# Mutating a minibinder against N-terminal EF-hand calcium-binding protein 1-like

The surface that the binder covers on N-terminal EF-hand calcium-binding protein 1-like, from Clupeocephala, is mostly helical and mixes aromatic and aliphatic side chains with polar and charged ones. The binder is a helical miniprotein of 69 residues. All structures and binding effects described here are computed, not measured.

Target sequence, possibly a single domain: LFHSLFDILYDGKLSFEEFKAYFADGILTTDELRELFYSIDGRQTNNLDTDKLSDYFSQHLGEYLDVLSALEKLNVAVLKAMDKTKEEYQGSSVLGQFVTRFMLRETSSQLLSLQMSLQCAMEAVEVQSSTTPSGSSEKPEETKNGF

Starting binder: MKKNFSFIMLLFRRAFGLAENIEEQIEIAKEALEYLDKFDDGGDPELKEMKEIQIERYELALKFLEENQ

In silico complex, binder last:
């Protein structure tokens, strides 16, 4: 159903169905996603230029550029520690094993805490974007550019 | 550093999160490494470092995934 991501990036084109699969957020309707898809390239073809999509995202990444960079470094650090643990745990001293188990648990706990904090922010954004309380009669003329 | 590189890595991470099983995750990790092998950093030291971090990330991920297949 989908081209491989390598082929998409090699050809530099993304179909609307691929765009929808990667970027649907449950807030925008399919028609709104299609409008966005065509606004990025402006050609109304079923082939979005991935360079233009990248430029569009880059203009709006803001603080998330630093977040993405930090996440990649964190991923490597955690995976390296896990790999080292797998290799060395059985041969470590009792104290070494104790510290390792403590640090694994602490790392897991801190990642969960961060994920929970992020989840709270995501829910707040979704309430502001997708949920309109029943019976609300006025809405401010604001934040259309937020999406 | 290239924001395009960061965006492309985001797409691979998104594909990885959409994967439904270990076989798909392995395939995506292999595709990411193939892309990285062909990626020209243009001599930019920051981009070179980012590329090396991503290569290491996916090599480690493949190691864990293939051991749990």
């Amino acid at each position: 159903l989908f081209h491989s991501l390598f082929d998409i990036l090699y050809d530099g084109k993304l179909s609307f169905e691929e765009f929808k699969a990667y970027f649907a957020d449950g807030i925008l309707t399919t028609d709104e996603l299609r409008e966005l898809f065509y606004s990025i390239d402006g050609r109304q073809t079923n082939n979005l230029d991935t360079d233009k999509l990248s430029d569009y995202f880059s203009q709006h990444l803001g603080e998330y550029l630093d977040v993405l960079s930090a996440l990649e470094k964190l991923n490597v650090a955690v995976l390296k520690a896990m790999d080292k643990t797998k290799e060395e745990y059985q041969g470590s001293s009792v104290l070494g094993q104790f510290v390792t188990r403590f640090m694994l648990r602490e790392t897991s706990s801190q990642l969960l805490s961060l994920q929970m904090s992020l989840q709270c922010a995501m829910e707040a954004v979704e309430v502001q974007s997708s949920t309109t309380p029943s019976g609300s009669s006025e809405k401010p003329e604001e934040t259309k550019n937020g999406f | 550093m290239k924001k395009n590189f960061s965006f492309i890595m985001l797409l691979f991470r998104r594909a990885f999160g959409l994967a439904e099983n270990i076989e798909e995750q392995i395939e995506i990790a292999k595709e990411a490494l193939e892309y990285l092998d062909k990626f020209d950093d243009g001599g930019d030291p920051e981009l070179k470092e980012m590329k090396e971090i991503q290569i290491e990330r996916y090599e480690l991920a493949l190691k864990f995934l293939e051991e749990n297949q």

Each trial mutates the current lead, the best design so far, and is judged against it.

## Trial 1: methionine 50 to histidine

Met50, in the binder's third helix, makes no steady contact with the target. The mutation leaves the binder's predicted hold about as it was. His50 finds no lasting partner either, and the starting design remains the lead.

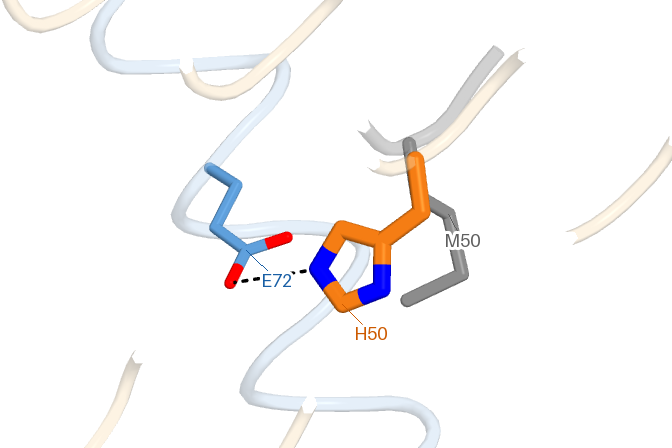
Methionine 50 to histidine near target Glu72, with the old side chain gray, the new one orange and the target blue. Here and below, any dashes link polar atoms that lie close in one sampled model; a bond that most other predictions lack is treated as absent in the text.

## Trial 2: asparagine 4 to histidine, serine 6 to leucine, arginine 14 to lysine, alanine 61 to arginine

In the binder's first helix, Asn4 hydrogen-bonds to target Ser54, Ser6 grazes target Leu65, and Arg14 lies against target Tyr22, bonding to its backbone. Ala61, in the third helix, brushes target Leu79. Together the mutations raise the predicted affinity, and all four are kept.

His4 bonds to target Asp51 instead, while Leu6 and Arg61 remain marginal. Lys14 loses the backbone bond but stays against target Tyr22, now joined by binder Leu11. No single mutation can be credited.

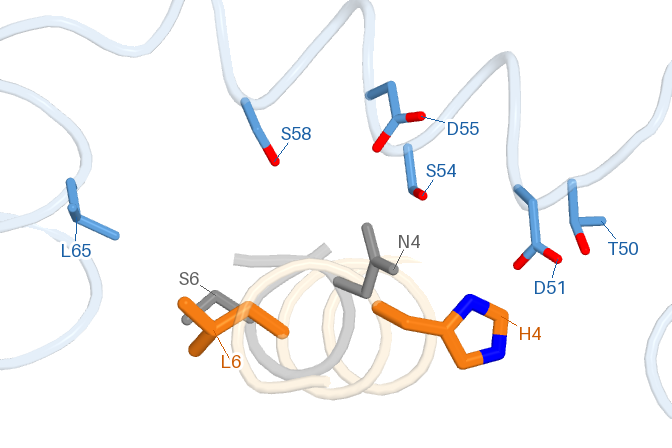
Asparagine 4 to histidine and serine 6 to leucine, with target Asp51, Ser54 and Leu65.

## Trial 3: arginine 57 to glutamine

Arg57, in the binder's third helix, forms a salt bridge with target Glu72. With glutamine here, the target is expected to find the binder a tighter partner, and this becomes the current lead.

Gln57 hydrogen-bonds to target Glu72 and Asn75 and rests against Asn75 and Val76, while binder Arg61 settles onto target Leu79. A shorter amide, able to both donate and accept hydrogen bonds, seems to fit better than the long cation.

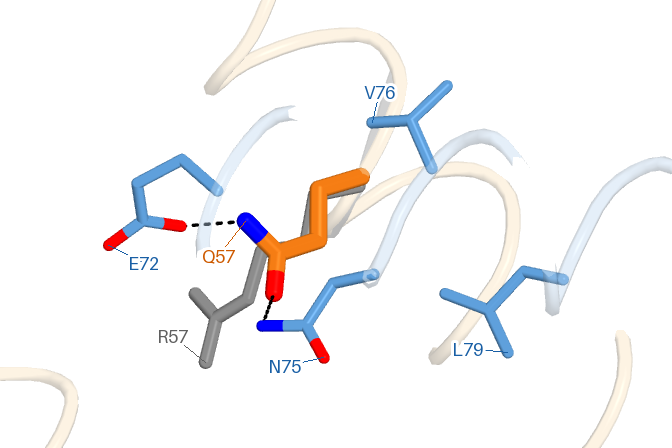
Arginine 57 to glutamine, with target Glu72, Asn75, Val76 and Leu79.

## Trial 4: phenylalanine 7 to glutamine, phenylalanine 12 to tyrosine, glutamine 57 to histidine, phenylalanine 64 to arginine

Binder Phe7 nestles among target Phe23, Leu53, Ser54 and Phe57, and Phe12 covers target Leu5 and Leu9. Binder Gln57 bonds to target Glu72 and Asn75, and Phe64 meets target Leu79, Met82 and Asp83. The predicted effect on binding is severely detrimental, and the mutations are discarded.

No reliable complex emerges. Making two largely hydrophobic contacts polar is a plausible cause, although the changes cannot be separated.

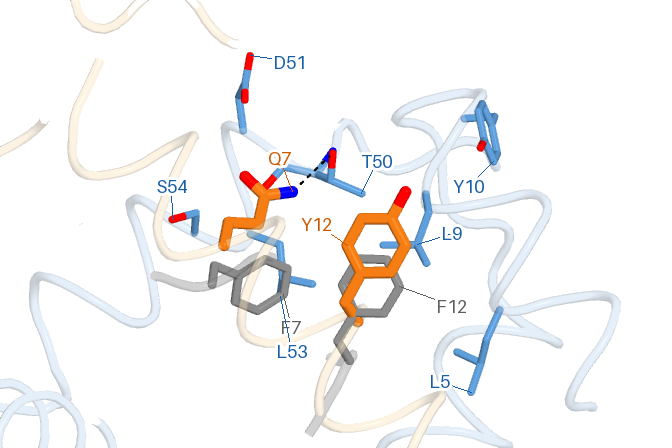
Phenylalanine 7 to glutamine and phenylalanine 12 to tyrosine, with target Leu5, Leu9, Leu53 and Ser54.

## Trial 5: leucine 6 to methionine, phenylalanine 12 to threonine, isoleucine 28 to tryptophan, lysine 63 to arginine

Binder Leu6 skims target Leu65, Phe12 covers target Leu5 and Leu9, Ile28 in the second helix touches target Phe2, and Lys63 pairs with target Asp83. The mutations loosen the modelled hold, so the lead stands.

Met6 reaches target Ser69, Trp28 spans target Phe2 and Leu5, and Arg63 keeps the salt bridge. Thr12, however, only grazes target Leu9, and binder Ile8 and Leu11 lose target Leu9 and Leu5, respectively. Thinner packing over these leucines may outweigh the gains.

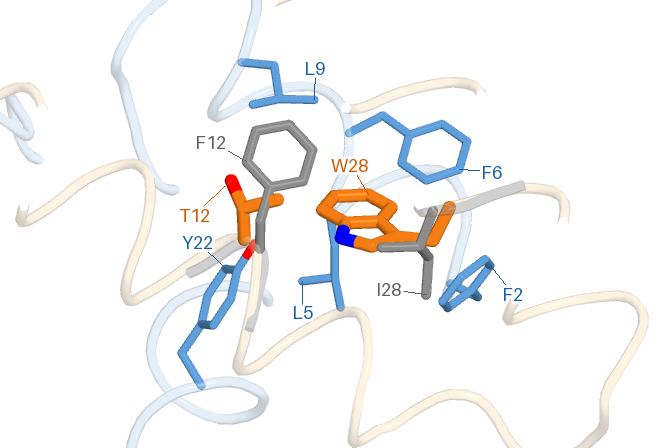
Isoleucine 28 to tryptophan and phenylalanine 12 to threonine, with target Phe2, Leu5 and Leu9.

## Trial 6: leucine 6 to methionine, glutamate 24 to tryptophan, lysine 63 to tyrosine, phenylalanine 64 to lysine

Binder Leu6 lies at the edge of target Leu65 and Glu24 against target Phe2, while Lys63 and Phe64 address the target's Leu79–Asp83 stretch. Computed affinity falls sharply, and nothing is kept.

The variant has no dependable placement. It removes a salt bridge and puts a charge beside target Leu79 and Met82, either of which could contribute.

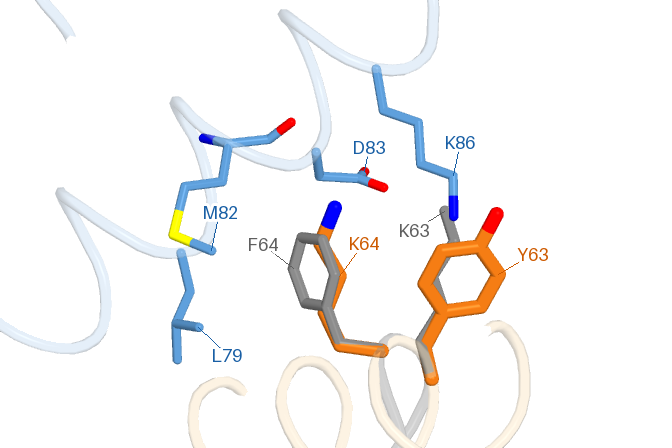
Phenylalanine 64 to lysine and lysine 63 to tyrosine, overlaid on the lead's pose, with target Leu79, Met82 and Asp83.

## Trial 7: leucine 60 to aspartate

Leu60, in the binder's third helix, sits against target Leu79, Lys80 and Asp83. With aspartate, the target is predicted to find the binder a far looser partner, so leucine stays.

The binder no longer docks convincingly. Aspartate probably gives up hydrophobic contact and repels target Asp83, costs that nearby Lys80 evidently cannot offset.

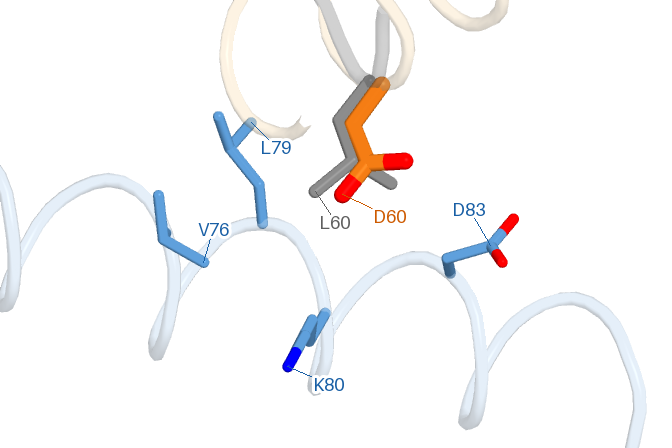
Leucine 60 to aspartate, overlaid on the lead's pose, with target Leu79, Lys80 and Asp83.

## Trial 8: leucine 18 to phenylalanine

Binder Leu18, in the first helix, touches target Leu1. The mutation's computed effect is strongly detrimental, and it is dropped.

Phe18 meets target Phe2, but the binder shifts: its Ile28 loses target Phe2 and its Gln57 no longer rests against target Asn75. The ring seems to be accommodated at the expense of the wider fit.

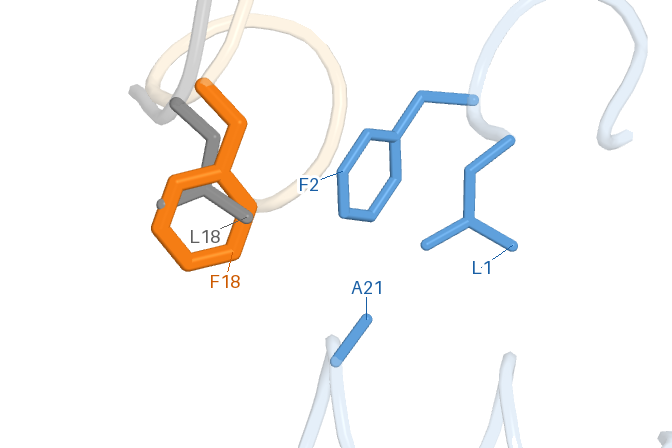
Leucine 18 to phenylalanine, with target Leu1, Phe2 and Ala21.

## Trial 9: phenylalanine 7 to serine, glutamine 54 to methionine

Binder Phe7 occupies the patch around target Phe23 and Phe57, and Gln54 hydrogen-bonds to target Glu72. The pair leaves the predicted hold much looser and is rejected.

No trustworthy arrangement is found. Serine is too small to cover the patch, and methionine cannot donate the hydrogen bond, so either may be responsible.

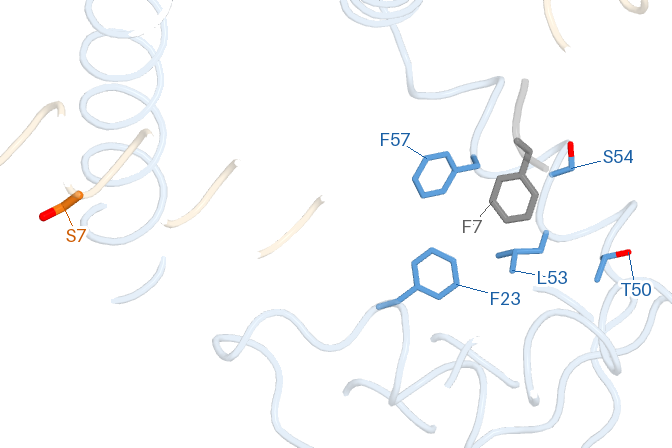
Phenylalanine 7 to serine, overlaid on the lead's pose, with target Phe23, Leu53 and Phe57.

## Trial 10: histidine 4 to aspartate

Binder His4 touches and hydrogen-bonds to target Asp51. With aspartate, the predicted affinity is neither raised nor lowered appreciably, and histidine stays.

Asp4 approaches the like charges of target Asp51 and Asp55 but bonds to Ser54, which may compensate. The position appears to accept several polar side chains.

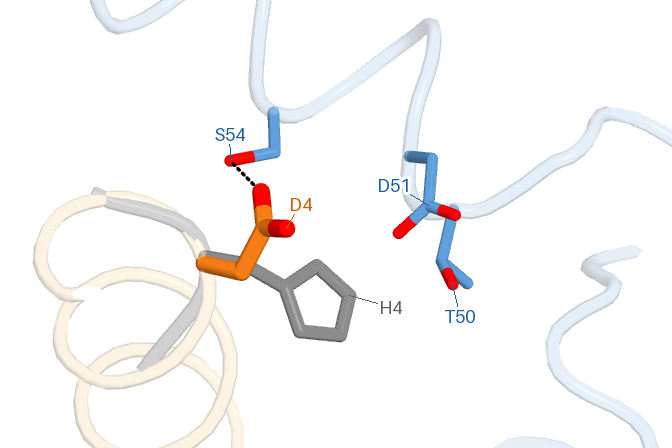
Histidine 4 to aspartate, with target Thr50, Asp51 and Ser54.

## Trial 11: tyrosine 35 to methionine

Tyr35, in the binder's second helix, leans on target Leu9. Methionine is expected to make the binder a looser partner, so the lead is unchanged.

Met35 hardly reaches that leucine. Binder Lys63 gains a salt bridge to target Glu87, but this apparently does not repay the loss of the broad ring.

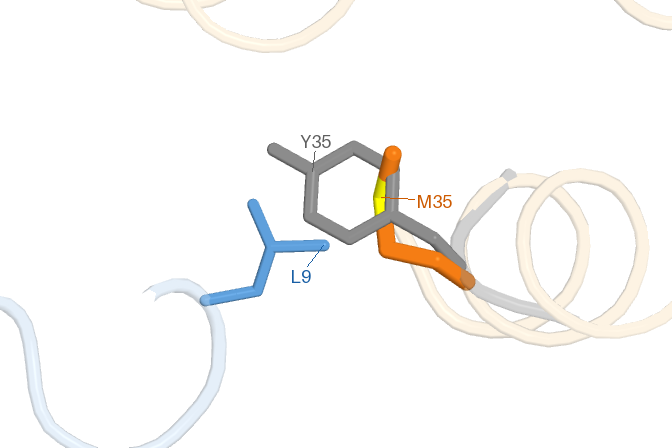
Tyrosine 35 to methionine, with target Leu9.

## Trial 12: leucine 10 to histidine, leucine 18 to phenylalanine, tyrosine 35 to glutamate, lysine 63 to alanine

Binder Leu10 brushes target Leu68, Leu18 and Tyr35 touch target Leu1 and Leu9, and Lys63 pairs with target Asp83. The modelled effect is heavily detrimental, and the set is discarded.

The complex cannot be placed with confidence. Phe18 is already unfavorable alone, and losing the tyrosine ring and the salt bridge may add to the cost.

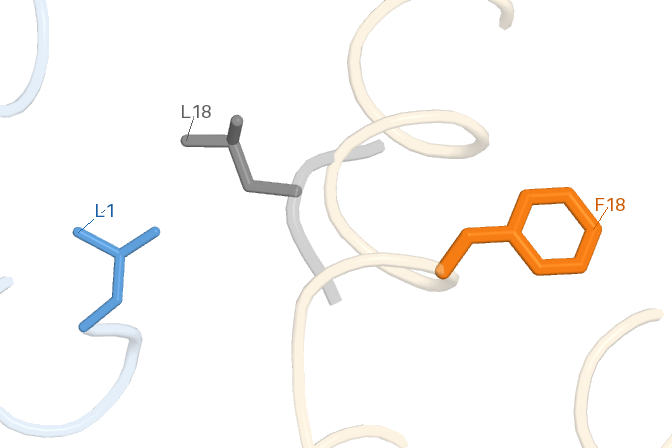
Leucine 18 to phenylalanine, overlaid on the lead's pose, with target Leu1.

## Trial 13: glutamine 54 to phenylalanine

Gln54, in the binder's third helix, hydrogen-bonds to target Glu72. Phenylalanine greatly loosens the predicted hold and is not kept.

No credible binding mode remains. Like methionine in trial 9, it offers the carboxylate no donor, and its bulk may also crowd the site.

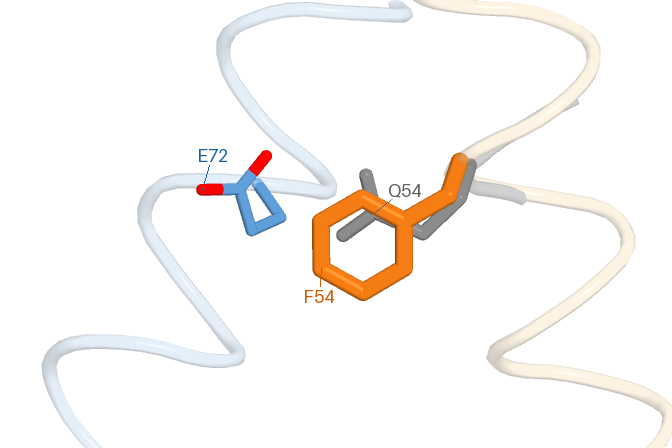
Glutamine 54 to phenylalanine, with target Glu72.

## Trial 14: lysine 3 to glutamate, isoleucine 53 to asparagine

Binder Lys3 rests on target Ser58, and Ile53 on target Glu72 and Lys73. The two mutations raise the computed affinity and enter the current lead.

Glu3 touches target Ser58 and Leu65, whereas Asn53 only grazes target Val76. Binder Leu6, Glu34 and Arg61 gain contacts with target Ser69, Phe6 and Asn75, respectively, while binder His4, Leu18 and Ile28 each lose one. This mixed exchange does not clearly explain the improvement.

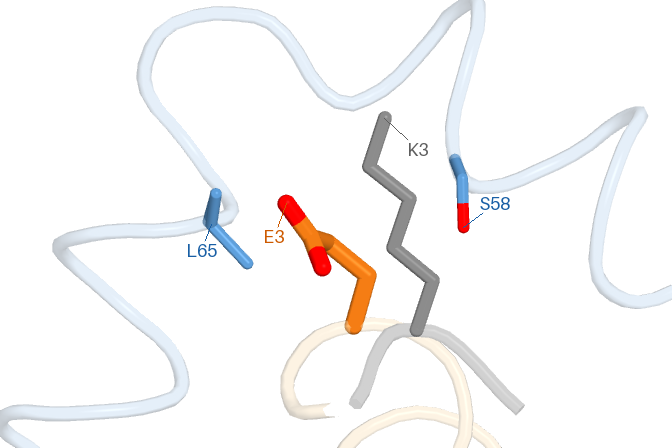
Lysine 3 to glutamate, with target Ser58 and Leu65.

## Trial 15: methionine 50 to histidine

Binder Met50 still has no steady partner. With histidine in this background, the target is predicted to find the binder a tighter partner, and the mutation is carried forward.

His50 and binder Asn53 now both touch and hydrogen-bond to target Glu72, while binder Gln57 gives up its bond to that residue. The same mutation is neutral in trial 1, so intervening changes, perhaps the nearby Asn53, seem to make it useful.

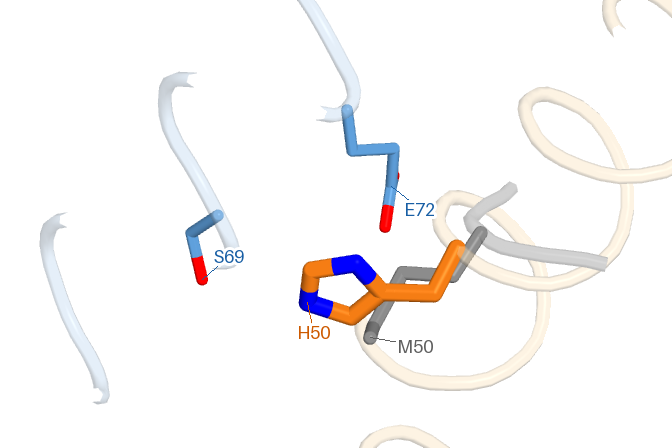
Methionine 50 to histidine, with target Ser69 and Glu72.

## Trial 16: lysine 2 to arginine, histidine 4 to phenylalanine, glutamate 34 to leucine, phenylalanine 64 to glycine

Binder Lys2 skims target Leu65, His4 now bonds to target Ser54, Glu34 touches target Phe6, and Phe64 covers target Leu79 and Met82. The predicted effect is very detrimental, and the lead stands.

No reliable complex forms in the model. Glycine removes a packing side chain and may weaken the helix, while Phe4 cannot supply the hydrogen bond, but neither is tested alone.

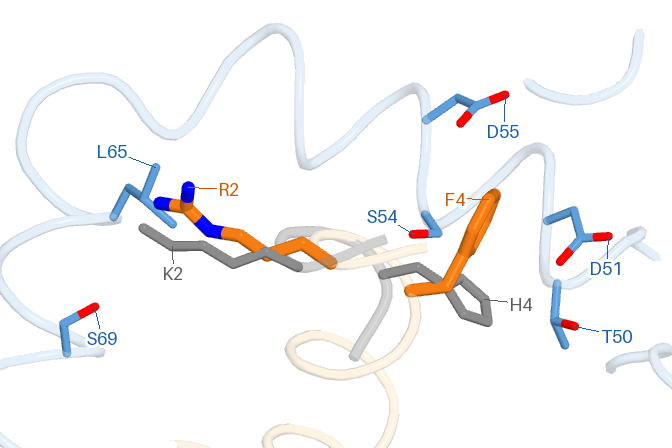
Histidine 4 to phenylalanine and lysine 2 to arginine, overlaid on the lead's pose, with target Asp51, Ser54 and Leu65.

## The resulting design

The best design is that of trial 15, which also carries the mutations of trials 2, 3 and 14. It is predicted to bind far better than the starting binder, through a confidently modelled interface.

Final binder: MKEHFLFIMLLFRKAFGLAENIEEQIEIAKEALEYLDKFDDGGDPELKEHKENQIEQYELRLKFLEENQ

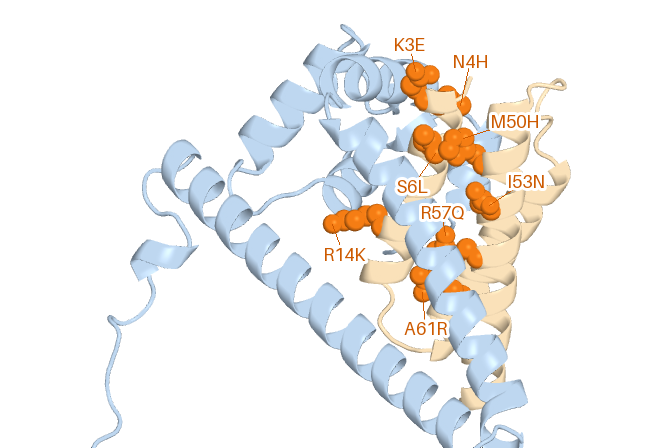
The final complex, with the target pale blue, the binder pale orange and the side chains that differ from the start as orange spheres.

## What this target wants

The predictions favor hydrophobic cover in three places: binder Phe7 against target Phe23, Leu53 and Phe57; binder Ile8, Leu11, Phe12 and Tyr35 over target Leu5 and Leu9; and binder Leu60 and Phe64 around target Leu79. Single mutations support Leu60 and Tyr35, whereas the case for the phenylalanines rests on combined changes.

Around target Glu72 and Asn75, they favor hydrogen-bonding side chains, namely binder His50, Asn53, Gln57 and Arg61, with a polar residue at binder position 4 facing target Ser54. Binder Glu56, Lys63 and Glu67 complement the charges of target Lys80, Asp83 and Lys86.

The predictions argue against small or polar replacements in the hydrophobic patches, especially aspartate at binder position 60, and against phenylalanine at binder positions 18 and 54.